A nanobody against the iron-binding protein IscA

The starting design was a nanobody of 118 residues, set against the iron-binding protein IscA so that its three CDR loops and one side of its framework met the target. All the structures and binding effects described here were predicted by computation, and none was measured.

Target sequence: MAISMTEAAAQHVRRSLDGRGKGDGIRLGVRTTGCSGLAYVLEFVDEISEDDQVFESHGEKVIIDPKSLAYLDGTELDFVKEGLNEGFKFNNPNVRGECGCGESFNV

Starting nanobody sequence: QVQLQESGGGLVQAGGSLRLSCAGSGRIGDDYVLAWFRQAPGKEREFVSSILWGGGNAVYRDSVKGRFTIARDNAANAVYLQMNSLKPEDTAVYYCAALLLDDDEDYWGQGTQVTVSS

The two are predicted to dock like this:
């Protein structure tokens, strides 16, 4: 399977969808950051389009558009706490480097 | 501007093979994703396969993995889809597309019909 999530990530997605009262899953995408790197985009999805690719882990769906899938193949979405912060982490085997702030990566 | 034209479609019996070609005119940047989609009559268009033009791994929908192979030829400005072990459910119009992150200006071919008979 090209995309997966950990149980921790799936539980967080489920909680978030329950709190919203609606949604079909979480969209994982990639956007450019100026001329040098890429950044992950996450959003909750109310409607899945025909071109979307859907991957299911632990009962929850990750929705990927085809443009992003070429960059994200093999990524595991995790949810972790690190110090005072909690949030999603992206274990992407295609990454060749990241910025020091963690806001962008290269493949 | 990129213009895309598909070719290679046709009628084939189940278990057979076809090779689709997508010829591009104009320069295709390394950050474009070249993709194949298909649409059967009365159904929504669906993703089949993709590859980064600048290099990288091919991606496939699960139902075609192991049977279809996408390939790019940067020198010929073309992308191909080798379709083996064809099944009736693969019957569709196949479209080539060039897609760019963060840009709504995608390029699409006109499509080529693939018909797989029992």
């Amino acid at each position: 399977m090209a995309i997966s999530m950990t149980e921790a990530a799936a539980q967080h997605v489920r909680r978030s969808l329950d709190g919203r009262g609606k949604g079909d899953g979480i969209r994982l995408g990639v956007r450019t950051t100026g001329c040098s790197g890429l950044a992950y985009v996450l959003e909750f999805v109310d409607e899945i389009s025909e071109d979307d690719q859907v991957f299911e882990s632990h009962g929850e769906k990750v929705i990927i558009d085809p443009k992003s899938l070429a960059y994200l193949d093999g990524t595991e979405l995790d949810f972790v706490k690190e110090g005072l912060n909690e949030g999603f982490k992206f274990n992407n085997p295609n990454v060749r480097g990241e910025c020091g702030c963690g806001e962008s990566f290269n493949v | 501007q990129v213009q895309l034209q598909e070719s290679g479609g046709g009628l084939v019996q189940a278990g057979g093979s076809l090779r689709l070609s997508c010829a591009g005119s104009g320069r295709i940047g390394d950050d474009y994703v070249l993709a194949w989609f298909r649409q059967a009559p009365g159904k929504e268009r669906e993703f089949v396969s993709s590859i980064l033009w600048g290099g990288g791994n091919a991606v496939y929908r699960d139902s075609v993995k192991g049977r279809f192979t996408i390939a790019r030829d940067n020198a010929a400005n073309a992308v191909y889809l080798q379709m083996n072990s064809l099944k009736p459910e693969d019957t569709a119009v196949y479209y080539c597309a060039a897609l760019l992150l963060d840009d709504d200006e995608d390029y699409w071919g006109q499509g080529t019909q693939v018909t797989v008979s029992s």

Residues are numbered sequentially along each chain, not by an antibody scheme. The nanobody sat mainly on the target's helical stretch from Pro66 to Tyr71. Binder Val33 in CDR1 touched target Ala70, while Leu52 and Val59 in CDR2 covered target Leu69, Ala70, Tyr71 and Asp73. CDR3 gathered around target Lys67 and reached the neighbouring strand at Val30 and Thr32. From the framework, Phe37 and Phe47 leaned on the helix, and Arg45 formed a salt bridge with target Asp51. Each variant was made from the best design so far and compared with it.

Val33Thr, in CDR1, ranked lower than the starting design. The valine had rested against target Ala70, and threonine has nearly the same shape with a hydroxyl in place of one methyl. A polar group may have been unwelcome there in this setting, but the variant had no reliable pose in which to check.

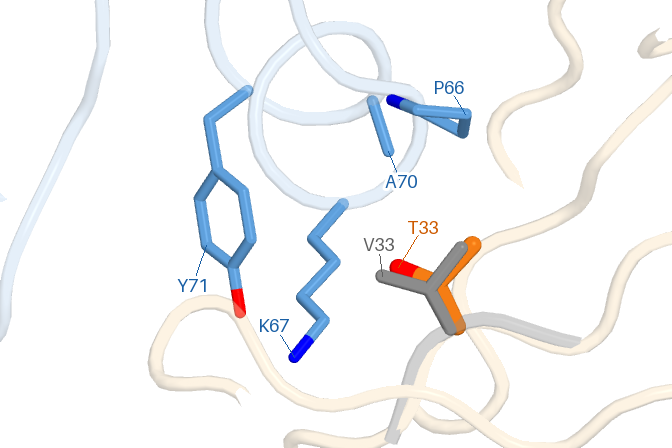
Val33Thr laid onto the earlier pose near target Pro66, Lys67, Ala70 and Tyr71, with the old side chain gray, the new one orange and the target's residues blue. Only one of the repeated predictions is pictured each time, with dashes for its possible hydrogen bonds; the discussion ignores those that don't recur across predictions.

Leu101Asp, in CDR3, gave a predicted loss. The leucine had lain among target Val30, Lys67 and Tyr71, whose carbon-rich side chains make a natural seat for a hydrophobic group. A short, charged aspartate would probably be costly to bury there, even near a lysine. The variant could not be placed with confidence.

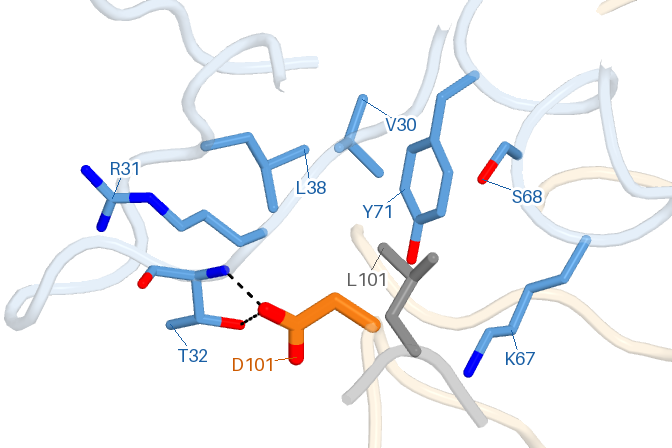
Leu101Asp near target Val30, Thr32, Lys67 and Tyr71.

With Leu100Asp + Leu101Phe, both in CDR3, predicted affinity was lower. Leu100 had hydrogen-bonded to target Lys67 through its backbone, next to the seat occupied by Leu101. Either the added charge or the larger ring could have disturbed the loop, and with the pose uncertain, neither could be singled out.

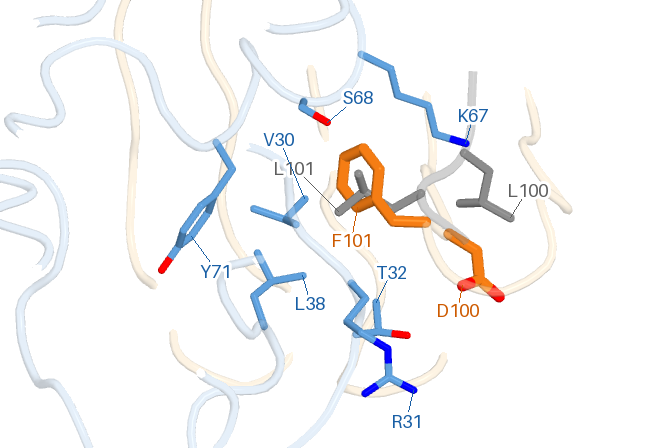
Leu100Asp + Leu101Phe near target Val30, Thr32, Lys67 and Tyr71.

Asp102Leu, one step further along CDR3, ranked lower. The aspartate had touched target Arg31 and formed hydrogen bonds with both the side chain and the backbone of target Thr32. A leucine side chain can form no hydrogen bonds, which may explain the result, although no dependable pose emerged.

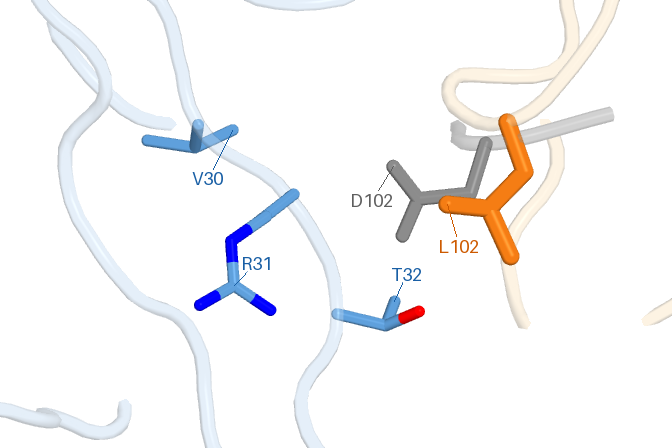
Asp102Leu beside target Val30, Arg31 and Thr32.

Asp103Phe, also in CDR3, left predicted affinity about the same. This position bonded to target Lys67 through its backbone, and phenylalanine kept that bond, so the side chain seemed to matter little. Elsewhere, binder Phe47 lost touch with target Gln53. The starting design remained the best design so far.

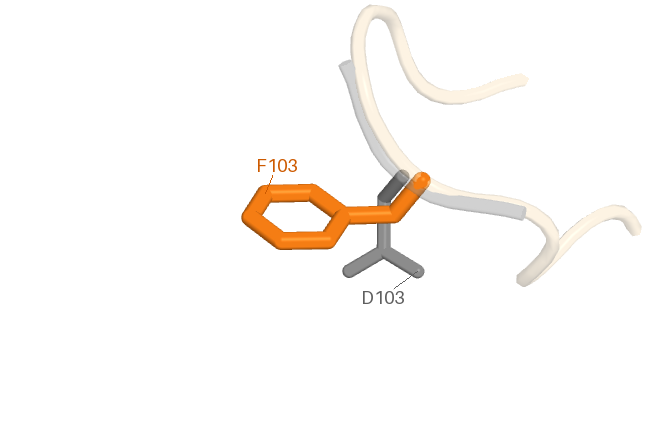
Asp103Phe, with no target residue close enough to be drawn.

Leu52Ile, in CDR2, brought a predicted gain. Leucine had touched only target Tyr71, whereas isoleucine touched Ala70 as well. The two side chains are the same size, but isoleucine branches nearer the backbone, which apparently fitted this part of the helix more closely. The replacement was carried forward.

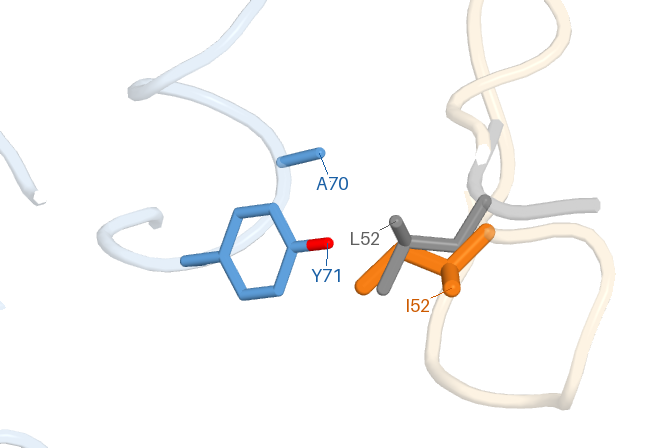
Leu52Ile against target Ala70 and Tyr71.

Ile52His + Leu99Ile, in CDR2 and CDR3, ranked far lower. Histidine put a polar ring where Ile52 had met target Ala70 and Tyr71, while the other replacement moved the branch point of a side chain that had lain against target Lys67. The prediction settled on no convincing pose, and the loss could not be divided between them.

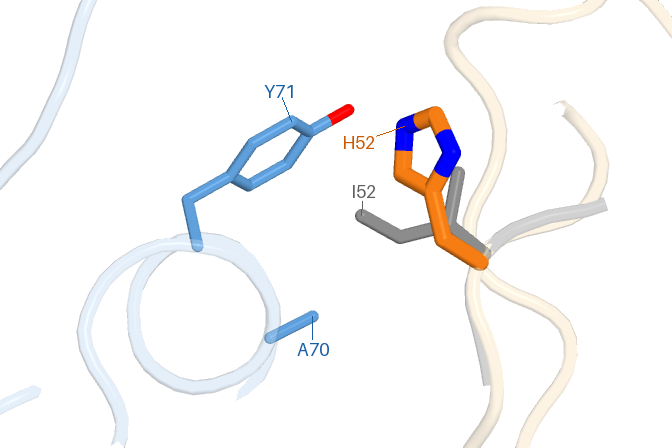
Ile52His laid onto the earlier pose beside target Ala70 and Tyr71.

For Ile52Val, in CDR2, predicted affinity was lower. Valine keeps isoleucine's early branch but is one carbon shorter, and it held on to target Tyr71 while losing Ala70. Taken with the original leucine, this suggested that the position needed both the branching and the length of isoleucine.

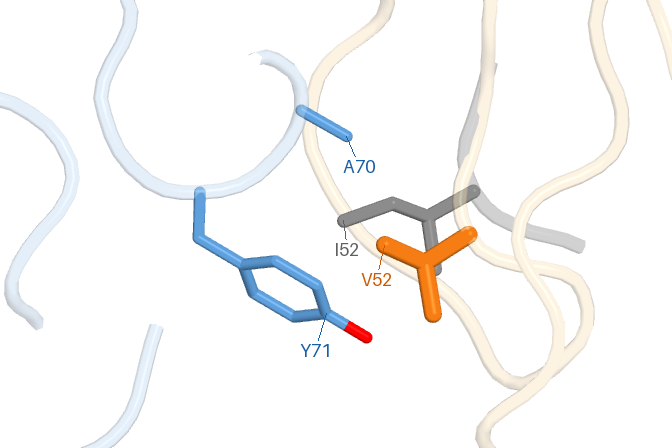
Ile52Val next to target Ala70 and Tyr71.

Leu100Ser + Glu105Asp, both in CDR3, ranked higher and became the best design so far. The contacts did not explain why. Serine only grazed target Lys67, where the leucine's backbone had made a hydrogen bond, and position 105 had no lasting contact before or after. Binder Asp103 also lost its backbone bond to Lys67, and binder Asp106 its salt bridge. The loop may have settled into a more comfortable shape, but the gain could be credited only to the pair.

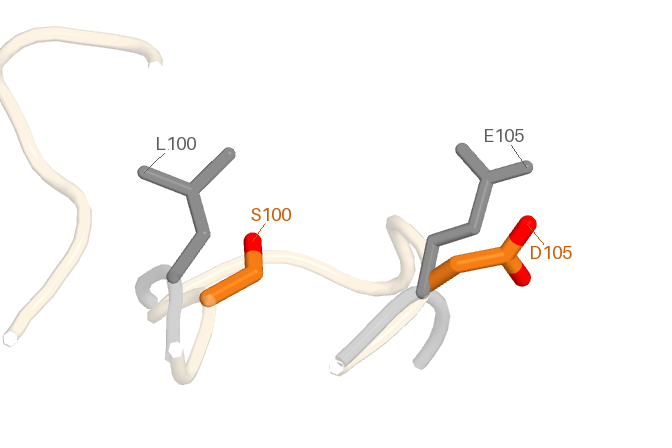
Leu100Ser + Glu105Asp, with no target residue near enough to be drawn.

Val33Thr, tried again in CDR1, now gave a predicted gain and was kept. By this stage the valine lay against target Lys67 and Tyr71. Threonine stayed against Lys67 and added a hydrogen bond to its backbone, while binder Phe47 picked up a contact with target Gln53. The same replacement had ranked lower in the starting design, so the intervening changes in CDR2 and CDR3 had probably brought a partner within reach of the hydroxyl.

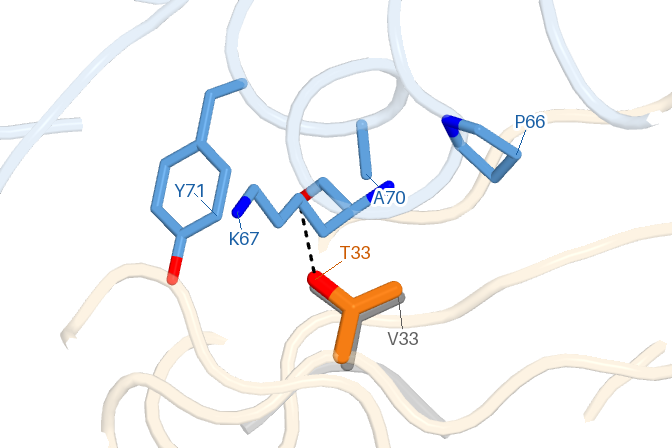
Val33Thr beside target Pro66, Lys67, Ala70 and Tyr71.

Val59Lys, in CDR2, produced a large predicted loss. The valine had been tucked against target Met1, Leu69, Ala70 and Asp73. In the variant the nanobody took a different pose, with the lysine bonded to the backbone of target Asn94, touching Val107 and close to the like charge of Arg96. A long, charged side chain seemed a poor match for the mostly nonpolar original site, despite the aspartate at its edge.

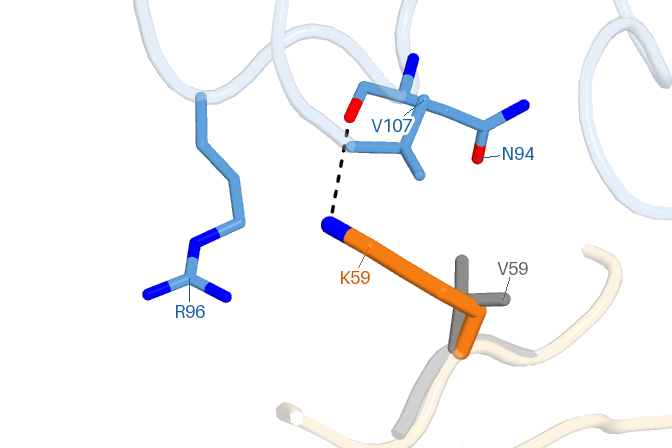
Val59Lys near target Asn94, Arg96 and Val107, with the earlier binder laid onto the variant's pose.

Tyr32Met + Ser100Trp, in CDR1 and CDR3, ranked much lower. Binder position 32 made no consistent contact in either form. Where serine had skimmed target Lys67, tryptophan lay on target Glu43 and bonded through its backbone to target Arg31. The pose shifted, and binder Asp31, Phe37 and Phe47 parted from target Thr32, Asp51 and Met1, respectively. Tryptophan's bulk was a plausible cause, but the methionine could also have altered CDR1.

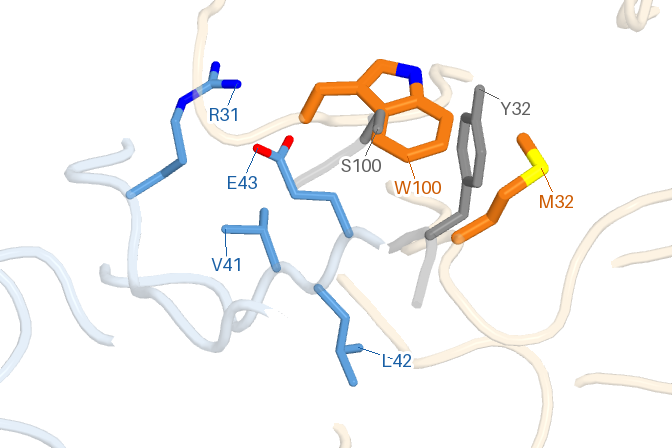
Tyr32Met + Ser100Trp near target Arg31, Val41, Leu42 and Glu43, with the earlier binder laid onto the variant's pose.

With Leu101Phe alone, in CDR3, predicted affinity was far lower. The pose shifted, and instead of the leucine's seat at target Val30, Lys67 and Tyr71, the ring lay along target Arg27 to Gly29 and Val41 to Glu43. Binder Asp31 and Asp102 lost their packing against target Thr32, and binder Phe47 left target Gln53. Since aspartate had also ranked lower here, the seat appeared to need a side chain that was hydrophobic and of the right shape.

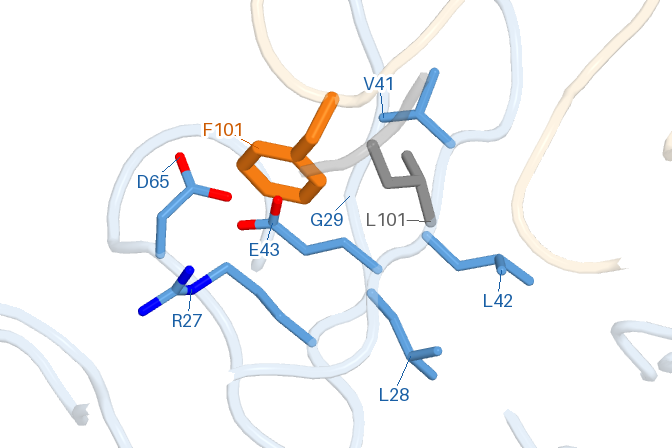
Leu101Phe near target Arg27 to Gly29 and Val41 to Glu43, with the earlier binder laid onto the variant's pose.

Leu99Met, in CDR3, ranked higher and was carried forward. Both side chains touched target Pro66 and Lys67, so no new partner accounted for the gain. Methionine is unbranched and flexible, and it may simply have followed the proline ring and the lysine's carbon chain more snugly.

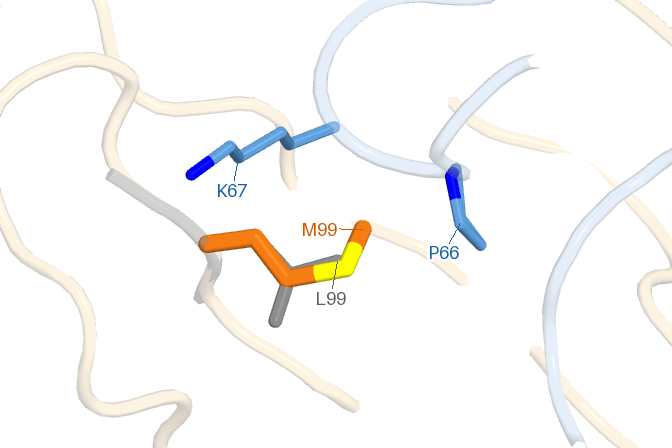
Leu99Met against target Pro66 and Lys67.

Asp31Phe + Leu101Val, in CDR1 and CDR3, led to a large predicted loss. Binder Asp31 had touched target Thr32 and bonded through its backbone to target Tyr71, but phenylalanine kept no stable contact. The nanobody adopted another pose, in which valine lay by target Arg27, Gly29, Val41 and Glu43 and formed a backbone bond to the last of these. Valine may have been too short for the leucine's seat, though either replacement could have caused the move.

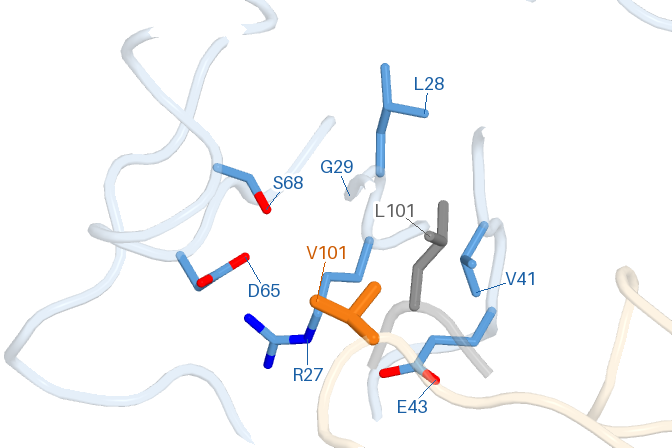
Leu101Val near target Arg27, Gly29, Val41 and Glu43, with the earlier binder laid onto the variant's pose.

Asp31Asn, in CDR1, ranked far lower. Asparagine is almost the same size as aspartate but carries no charge. The pose shifted, so that this residue met target Glu43 in place of Thr32 and Tyr71, and binder Thr33 no longer rested on target Lys67. The aspartate had made no salt bridge with the target, so its contacts did not account for so large an effect. Its carboxylate may have helped to hold the loop in shape.

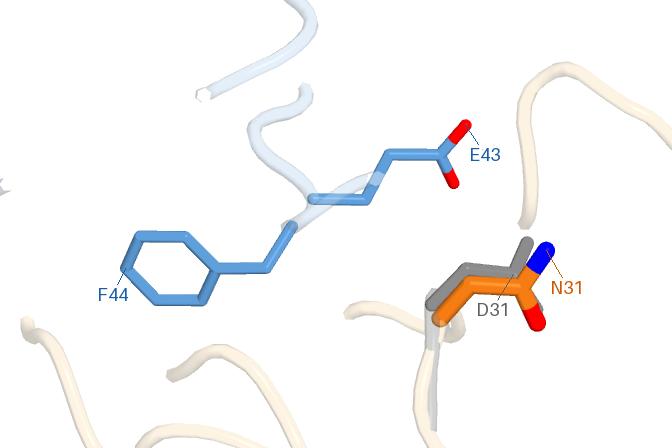
Asp31Asn near target Glu43 and Phe44, with the earlier binder laid onto the variant's pose.

Ile52Val, repeated in CDR2 of the current design, gave a predicted loss. As before, the shorter side chain reached target Tyr71 but not Ala70. Unlike the preference at position 33, this one held after the surrounding loops had changed.

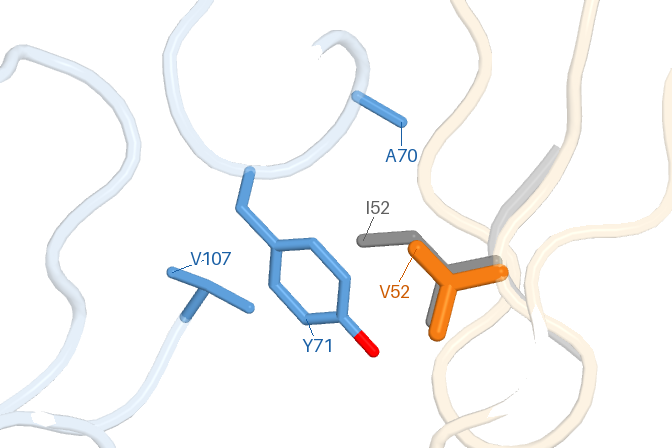
Ile52Val near target Ala70, Tyr71 and Val107.

For Ser50Leu, in CDR2, predicted affinity was much lower. Serine had only brushed target Ala70, while leucine pressed against target Leu69, and binder Asp31 lost its contact with target Thr32. A new hydrophobic contact might look helpful, but the larger side chain probably acted as a wedge where there was little room.

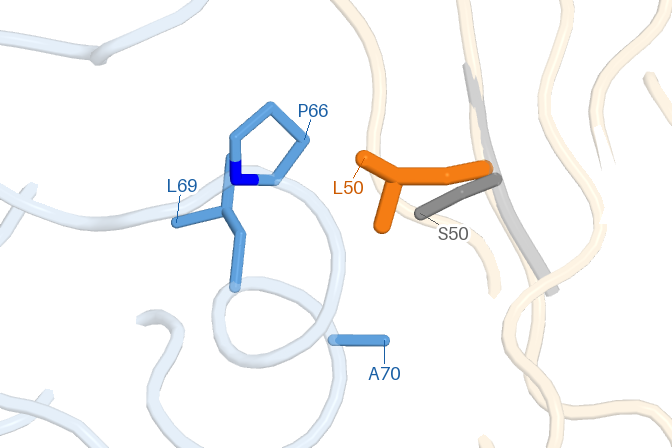
Ser50Leu beside target Pro66, Leu69 and Ala70.

The best design overall carried Val33Thr + Leu52Ile + Leu99Met + Leu100Ser + Glu105Asp. It ranked far higher than the starting design, and its interface was predicted with confidence.

Final nanobody sequence: QVQLQESGGGLVQAGGSLRLSCAGSGRIGDDYTLAWFRQAPGKEREFVSSIIWGGGNAVYRDSVKGRFTIARDNAANAVYLQMNSLKPEDTAVYYCAAMSLDDDDDYWGQGTQVTVSS

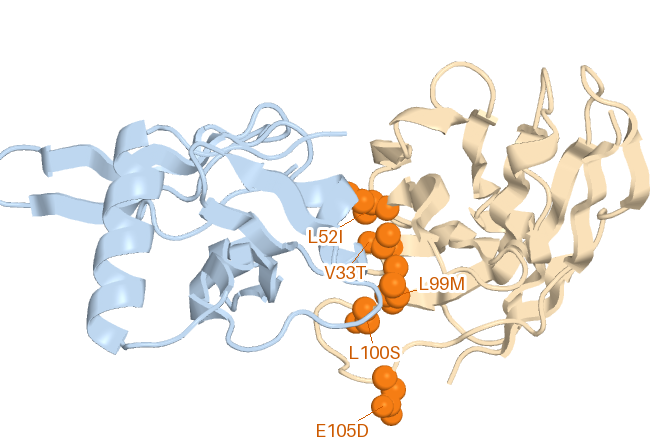
The whole final complex, with the target pale blue, the binder pale orange and the side chains that differ from the start shown as orange spheres.

Against IscA, the predictions favored a close, largely hydrophobic fit over the helix from Pro66 to Tyr71 and the strand beside it. On the binder, that meant leucine at 101 among target Val30, Thr32, Lys67 and Tyr71, isoleucine at 52 across Ala70 and Tyr71, a compact valine at 59 by Leu69 and Ala70, and a flexible methionine at 99 over Pro66 and Lys67. The favored polar residues were aspartates at 31 and 102 beside target Thr32, and threonine at 33 once it could reach the backbone of Lys67. Serine suited position 50, and serine at 100 was favored together with aspartate at 105, while the side chain at 103 seemed to matter little in the starting design. Framework Phe37, Arg45, Phe47 and Asp62 completed the modelled interface but were never varied.

The predictions argued against a charge or an aromatic ring at 101, lysine at 59, a shorter side chain at 52, added bulk at 50, and giving up the aspartate at 31 or 102. The gains came from modest changes in shape and polarity that kept the nanobody on the same helix.